# Nanobody substitutions against a Cytophagales heme biosynthesis enzyme

The site on this Cytophagales enzyme of heme biosynthesis poses a mixed chemical problem. Its helices expose aromatic and aliphatic side chains among charged ones, so a binder must cover nonpolar surface while accommodating the charges nearby. All structures here are computed, and every outcome reflects a prediction rather than a measured affinity.

Target: MNPDRVKQLEKFLQEDPNDSFSIYALALEYLPSNKLKSEELFNNLLKNHPDYIGTYYHAAALQSELGNIEKAETIYTNGISKAKELNEAHALRELQSAYTNFQFEND

Starting nanobody: QVQLQESGGGLVQPGGSLRLSCAASGSVSSIIMMGWYRQPPGKQREWVATIISPGRTLYADSVKGRFAISRDNAKNTVYLQMNDLKPEDTAVYYCNAELLSGESWGQGTQVTVSS

The predicted pose of the binder on its target:
Amino acid sequence: MNPDRVKQLEKFLQEDPNDSFSIYALALEYLPSNKLKSEELFNNLLKNHPDYIGTYYHAAALQSELGNIEKAETIYTNGISKAKELNEAHALRELQSAYTNFQFEND
Amino acid sequence: QVQLQESGGGLVQPGGSLRLSCAASGSVSSIIMMGWYRQPPGKQREWVATIISPGRTLYADSVKGRFAISRDNAKNTVYLQMNDLKPEDTAVYYCNAELLSGESWGQGTQVTVSS
């Protein structure tokens, strides 16, 4: 987590609270060191910016790490469905691979 | 996989300017954001600048007002315009790309600021 980047990203969000790029970048900055804050930011993206395809991979992985297996599965499957809907071939491939690994780890 | 190739480094006098380029190739649609880091002689790699999206750029305090990061999406290329260069800016400059899962690094380009 880089505190200077966090401060600058938080300023961007004060200026535009709906900037999905800044919400996503901030969620990634918190991911290693403040998982609760990262989760809150990813939940914002899932609720308010469901077409921001980058969210699903990290949000599902975080829920799995936190032990929320049913939430993680729901986010993975929703992300795969969304990637197909948006014709996001690379995101679809990454999400399918991550979901397969998730299933292997939780069988 | 994403490959990154830096260019534009060199020797410059204090107060001079250089423009670094970083061309991305491969699975470029997987790139979420790009940035620059640098490693001064004998020191750890440090963050310099990041571009998240059009109009959303971040800078380390030591380079604010002197460096500008920009991106040409058509060329999949990120630039670092370095102005008013100081001896303290001497370092190997590395391009970085954050991907959906993981990151990619260039091999670096040397910038030397010396009279």
């Amino acid at each position: 987590m880089n505190p200077d980047r966090v401060k600058q990203l938080e300023k961007f969000l004060q200026e535009d609270p709906n900037d999905s790029f800044s919400i996503y970048a901030l969620a990634l900055e918190y991911l290693p060191s403040n998982k609760l804050k990262s989760e809150e930011l990813f939940n914002n993206l899932l609720k308010n910016h469901p077409d921001y395809i980058g969210t699903y991979y990290h949000a599902a992985a975080l829920q799995s790490e936190l032990g929320n297996i049913e939430k993680a599965e729901t986010i993975y499957t929703n992300g795969i469905s969304k990637a197909k809907e948006l014709n996001e071939a690379h995101a679809l491939r990454e999400l399918q691979s991550a979901y397969t690994n998730f299933q292997f780890e939780n069988d | 996989q994403v490959q990154l190739q830096e260019s534009g480094g060199g020797l410059v006098q204090p107060g001079g300017s250089l423009r670094l380029s970083c061309a991305a190739s491969g699975s470029v649609s997987s790139i979420i954001m790009m940035g620059w880091y640098r490693q001064p002689p004998g020191k750890q790699r440090e963050w310099v600048a990041t571009i998240i999206s059009p109009g959303r750029t971040l800078y380390a305090d030591s380079v604010k007002g002197r460096f500008a990061i920009s991106r040409d999406n058509a060329k999949n290329t990120v630039y670092l315009q370095m102005n008013d260069l100081k001896p303290e800016d001497t370092a190997v400059y590395y391009c970085n790309a954050e991907l959906l899962s993981g990151e990619s690094w260039g091999q670096g380009t040397q910038v030397t600021v010396s009279s």

Numbering is sequential along each chain and follows no antibody scheme. Every substitution is in the binder and is made on the running best, initially the starting nanobody.

## Serine 53 to leucine

Modelling places serine 53 to leucine below the running best. In CDR2, serine rests against target Phe21, whereas leucine only grazes the ring and binder Pro54 takes up the contact. The larger side chain may fit this turn poorly, and serine stays.

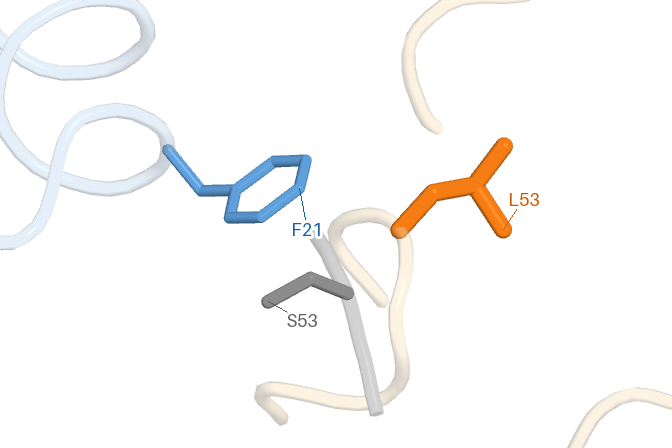
Serine 53 to leucine beside target Phe21, with the old side chain gray, the new one orange and target residues blue. Dashes in these pictures mark polar contacts in a single prediction; the description keeps to bonds found in a majority of the models.

## Leucine 100 to isoleucine

Leucine 100 to isoleucine, in CDR3, leaves predicted binding about as it is. The backbone hydrogen bond to target His58 and packing on Ala91 persist, while target Tyr57 replaces Glu94 as a partner. Binder Ser27 also reaches target His90. The exchange appears even, and leucine is kept.

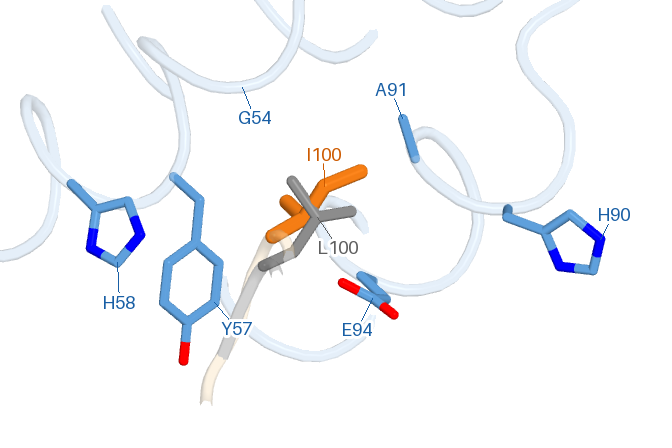
Leucine 100 to isoleucine with target Tyr57, His58, Ala91 and Glu94.

## Isoleucine 52 to leucine

With isoleucine 52 to leucine, the modelled complex seems about as tightly bound. Both isomers lie against target Phe21 and Ala25 from CDR2, consistent with their similar size and hydrophobicity. The running best is unchanged.

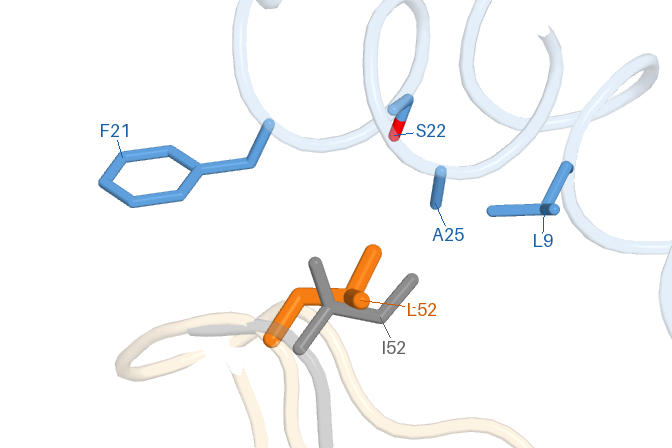
Isoleucine 52 to leucine near target Phe21 and Ala25.

## Arginine 56 to asparagine

The arginine 56 to asparagine variant is predicted to bind far more weakly. From CDR2, arginine lies along target Phe12 and forms salt bridges with Glu15 and Asp19. The variant cannot be placed reliably, plausibly because short, neutral asparagine lacks both reach and charge. Arginine stays.

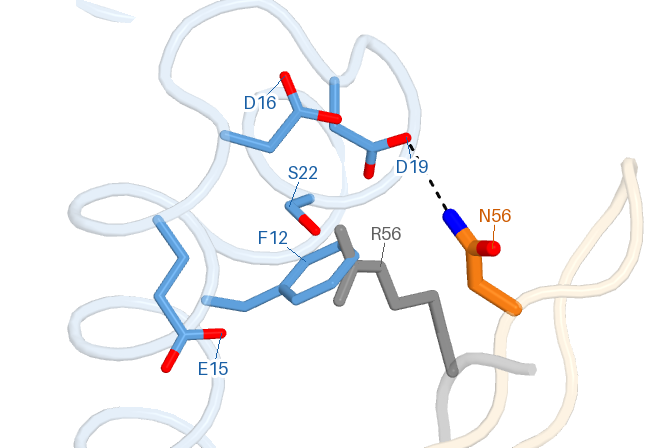
Arginine 56 to asparagine with target Phe12, Glu15 and Asp19.

## Isoleucine 52 to methionine and leucine 100 to histidine

Modelling puts isoleucine 52 to methionine with leucine 100 to histidine far below the running best. No dependable binding geometry emerges. Flexible methionine could unsettle packing at target Phe21 and Ala25, or polar histidine could fit badly beside Ala91. The effects cannot be separated, and neither substitution is kept.

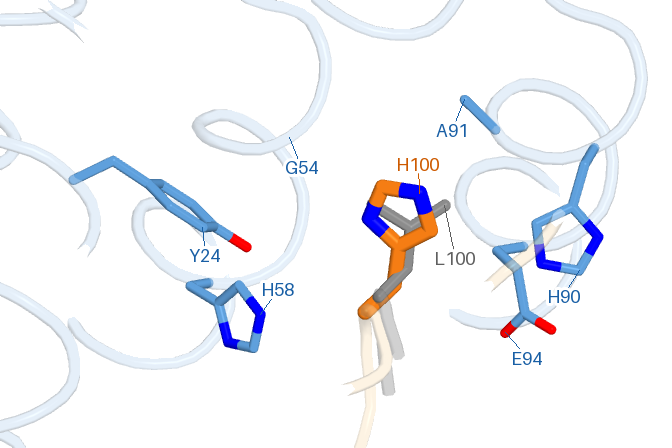
Leucine 100 to histidine near target His58, Ala91 and Glu94.

## Arginine 56 to serine and leucine 100 to glutamate

Arginine 56 to serine with leucine 100 to glutamate greatly weakens predicted binding. The binder's placement is again uncertain. Serine cannot form arginine's salt bridges, and glutamate would bring negative charge toward target Glu94. Either might suffice, and both are dropped.

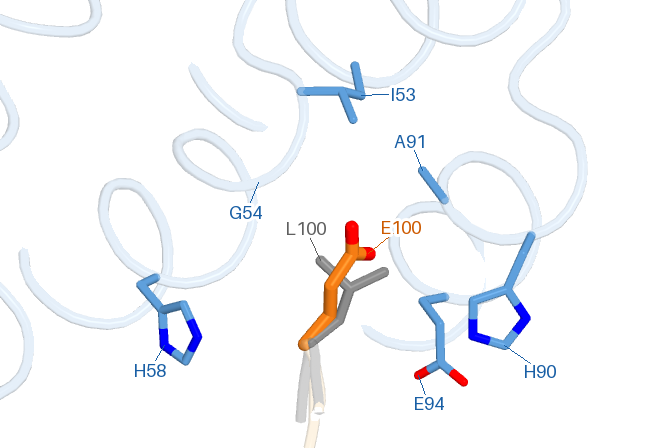
Leucine 100 to glutamate, laid onto the earlier design's pose, near target His58, Ala91 and Glu94.

## Tyrosine 59 to glycine

With tyrosine 59 to glycine, the computed complex seems about as stable. This CDR2 residue hydrogen-bonds to target Gln8 through its backbone, which glycine preserves, and binder Thr50 gains a hydrogen bond to target Arg5. The ring appears dispensable for this contact, although tyrosine is retained.

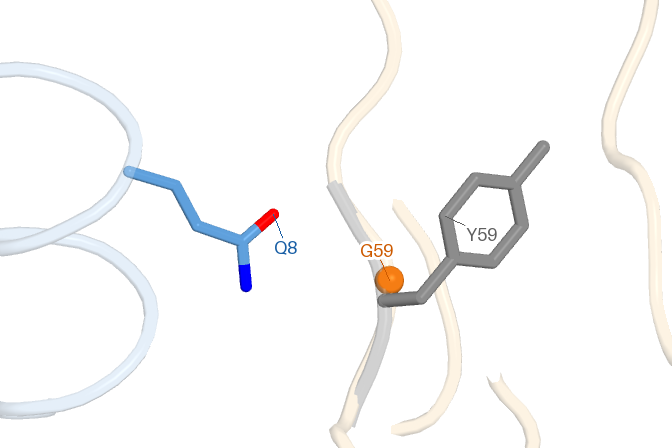
Tyrosine 59 to glycine beside target Gln8.

## Methionine 33 to tyrosine

The methionine 33 to tyrosine variant is predicted to bind more tightly. In CDR1, methionine contacts only target Ala25, whereas tyrosine spans Ala25 and Leu28. Binder Glu98 also meets target Leu28, and binder Leu100 meets target Tyr57. The broad ring probably covers this nonpolar helix face better, and the design becomes the running best.

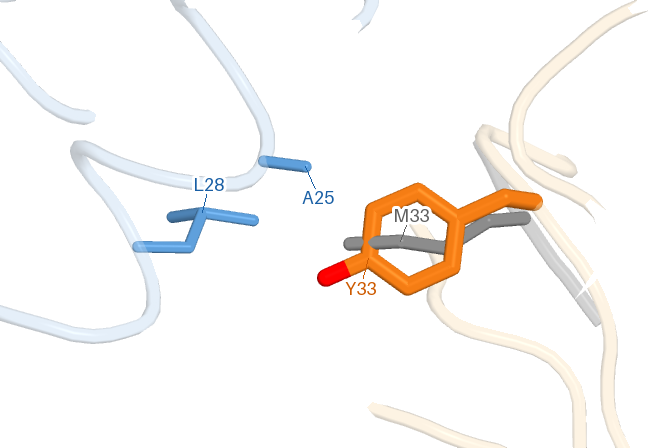
Methionine 33 to tyrosine against target Ala25 and Leu28.

## Isoleucine 52 to leucine, with Tyr33

Modelling now places isoleucine 52 to leucine below the running best. Here isoleucine contacts target Phe21, while leucine contacts Ala25 instead. Trading an aromatic face for a methyl group may bury less surface, so isoleucine stays.

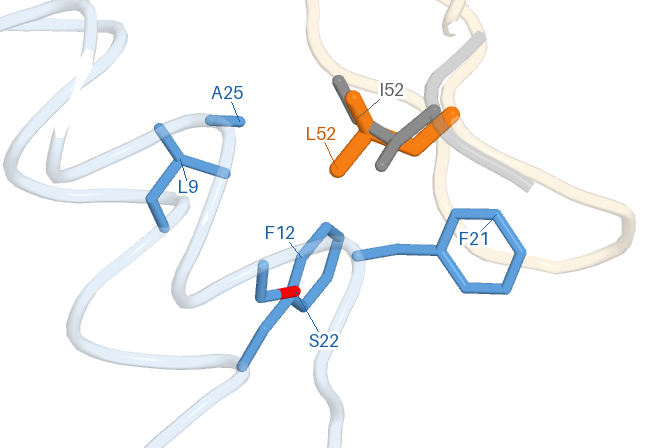
Isoleucine 52 to leucine among target Phe12, Phe21 and Ala25.

## Serine 53 to glycine, proline 54 to glycine and glutamate 103 to glutamine

Together, serine 53 to glycine, proline 54 to glycine and glutamate 103 to glutamine strengthen predicted binding. The contacts do not explain this. Position 53 loses its packing on target Phe21, both glycines merely brush that ring, and CDR3 position 103 has no stable partner before or after. A more flexible CDR2 or reduced negative charge might help, and all three are carried forward.

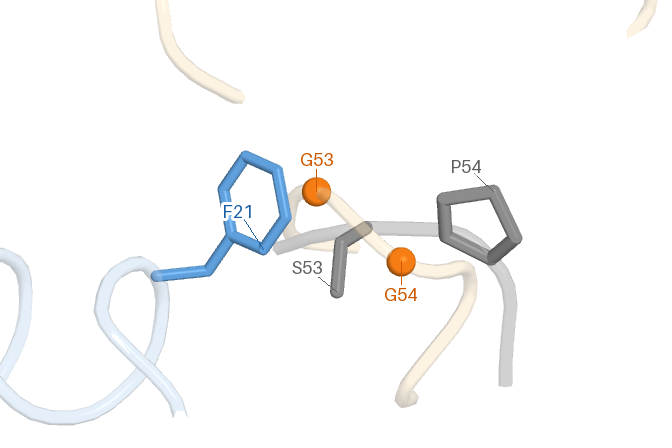
Serine 53 to glycine and proline 54 to glycine beside target Phe21.

## Isoleucine 52 to leucine, with Gly53 and Gly54

With isoleucine 52 to leucine in this background, the modelled complex seems more tightly bound. Isoleucine contacts target Phe21 and Ser22, whereas leucine bridges Phe12 and Phe21, although binder Leu100 loses target Tyr57 and Glu94. The neighbouring glycines may let leucine settle between the two rings, which would explain its different behaviour earlier. Leucine is adopted.

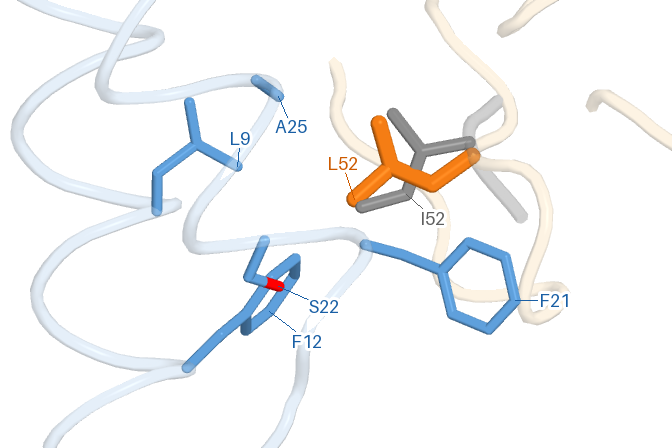
Isoleucine 52 to leucine with target Phe12, Phe21 and Ser22.

## Tyrosine 33 to methionine and glutamate 98 to arginine

The variant combining tyrosine 33 to methionine with glutamate 98 to arginine is predicted to bind about equally well. Methionine keeps target Ala25 but exchanges Leu28 for Tyr24, while CDR3 position 98 contacts Leu28 with either charge. Binder Leu100 regains target Tyr57 and Glu94, and binder Leu58 loses target Arg5. These shifts may cancel, and neither substitution is kept.

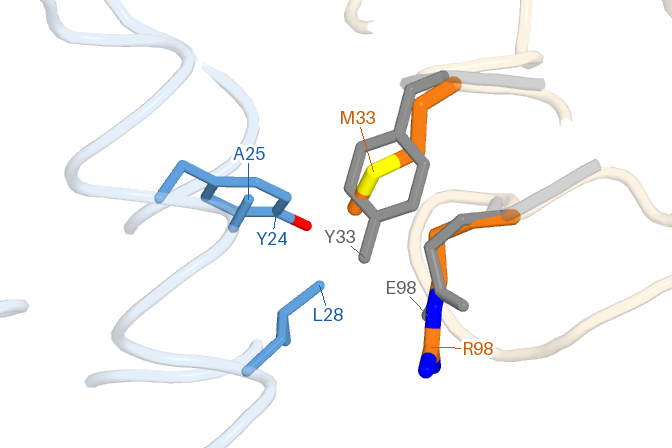
Tyrosine 33 to methionine and glutamate 98 to arginine near target Tyr24, Ala25 and Leu28.

## Threonine 57 to leucine, glutamate 98 to arginine and leucine 100 to isoleucine

Modelling places threonine 57 to leucine, glutamate 98 to arginine and leucine 100 to isoleucine together about level with the running best. CDR2 position 57 still only skims target Gln8 and Phe12, and position 98 still meets Leu28. Isoleucine swaps target Gly54 for Tyr57, keeping Ala91 and the His58 bond. Little changes, and none is adopted.

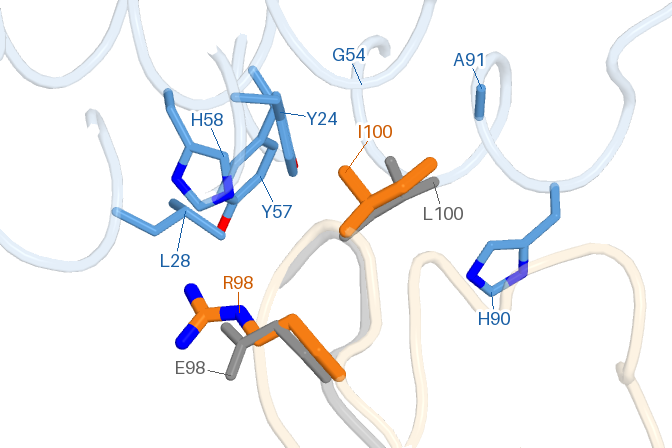
Leucine 100 to isoleucine and glutamate 98 to arginine with target Leu28, Tyr57, His58 and Ala91.

## Tyrosine 33 to arginine and glycine 54 to alanine

Tyrosine 33 to arginine with glycine 54 to alanine sharply weakens predicted binding. Arginine keeps target Ala25, but binder positions 33 and 98 both lose Leu28, and binder Leu58 loses target Arg5. Alanine gains target Phe21, and binder Leu100 regains Tyr57 and Glu94. Charge on a nonpolar patch is a plausible cause, though alanine could also constrain the turn. Both are discarded.

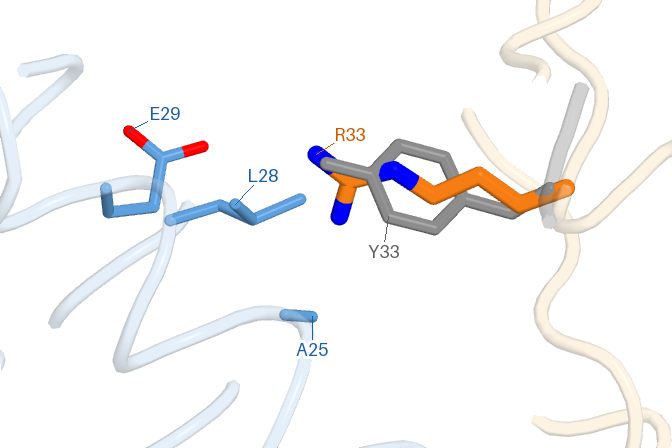
Tyrosine 33 to arginine near target Ala25, Leu28 and Glu29.

## Leucine 100 to isoleucine, with Leu52

With leucine 100 to isoleucine alone, the computed complex seems about as tightly bound. Packing again moves from target Gly54 to Tyr57, while the Ala91 contact and His58 bond persist. Either isomer appears to suit this position, and leucine stays.

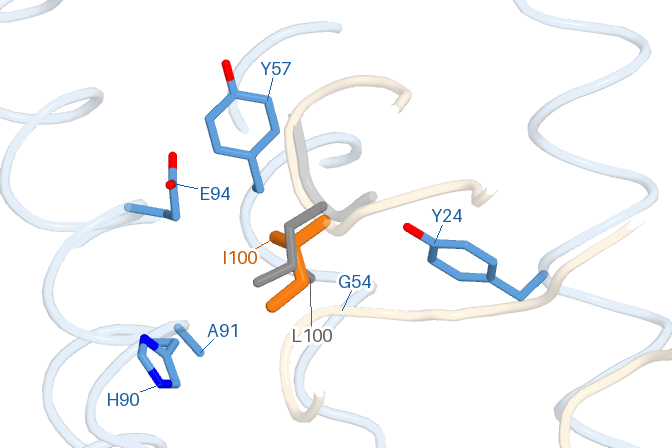
Leucine 100 to isoleucine with target Gly54, Tyr57 and Ala91.

## Isoleucine 32 to serine and threonine 57 to leucine

The variant pairing isoleucine 32 to serine with threonine 57 to leucine is predicted to bind more tightly. CDR1 position 32 keeps target Tyr24, and position 57 remains marginal to Gln8 and Phe12. The gains lie elsewhere, as binder Leu52 adds target Ser22 and binder Leu100 recovers Tyr57 and Glu94. The binder may seat more closely, but neither substitution is tested alone. Both are adopted.

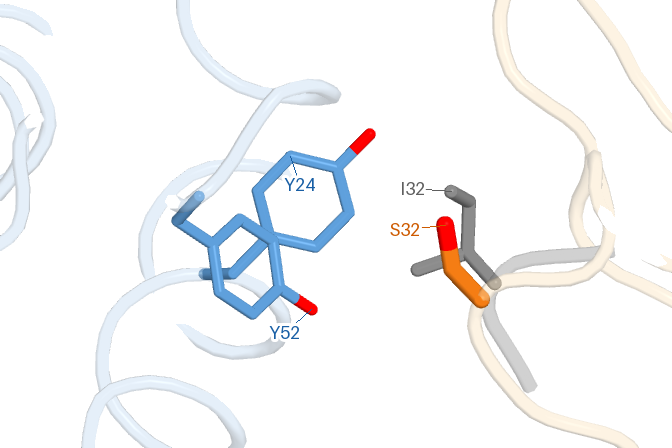
Isoleucine 32 to serine beside target Tyr24 and Tyr52.

## Final design and site preferences

The best design carries Ser32, Tyr33, Leu52, Gly53, Gly54, Leu57 and Gln103. Its interface is modelled with confidence, and its predicted binding is far stronger than the starting nanobody's.

Final nanobody: QVQLQESGGGLVQPGGSLRLSCAASGSVSSISYMGWYRQPPGKQREWVATILGGGRLLYADSVKGRFAISRDNAKNTVYLQMNDLKPEDTAVYYCNAELLSGQSWGQGTQVTVSS

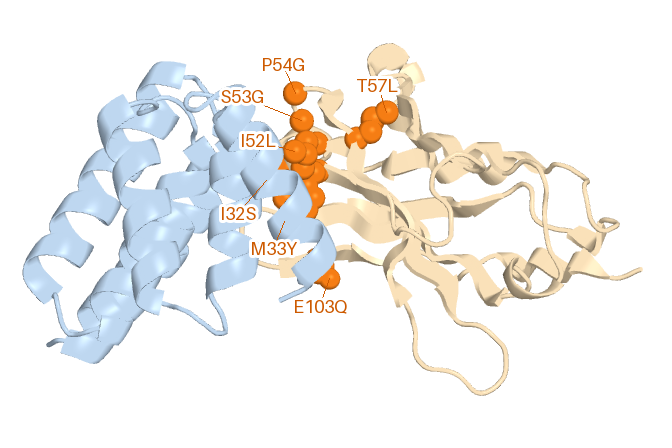
The final complex, with the target pale blue, the binder pale orange and side chains that differ from the start as orange spheres.

The predictions favor a long, positive side chain at binder position 56, with arginine pairing with target Glu15 and Asp19. They favor tyrosine at 33 over target Ala25 and Leu28, and leucine or isoleucine at 100 against target Ala91. Leucine at 52, between target Phe12 and Phe21, is preferred only in the background containing the CDR2 glycines. Binder Tyr37, Trp47 and Leu58 engage the target helix around Arg5 but remain untested, while position 59 appears to contribute through its backbone.

The predictions disfavor asparagine at 56 and leucine at 53. Serine at 56, methionine at 52, histidine or glutamate at 100, arginine at 33 and alanine at 54 also warrant caution, although each fares poorly only as part of a pair.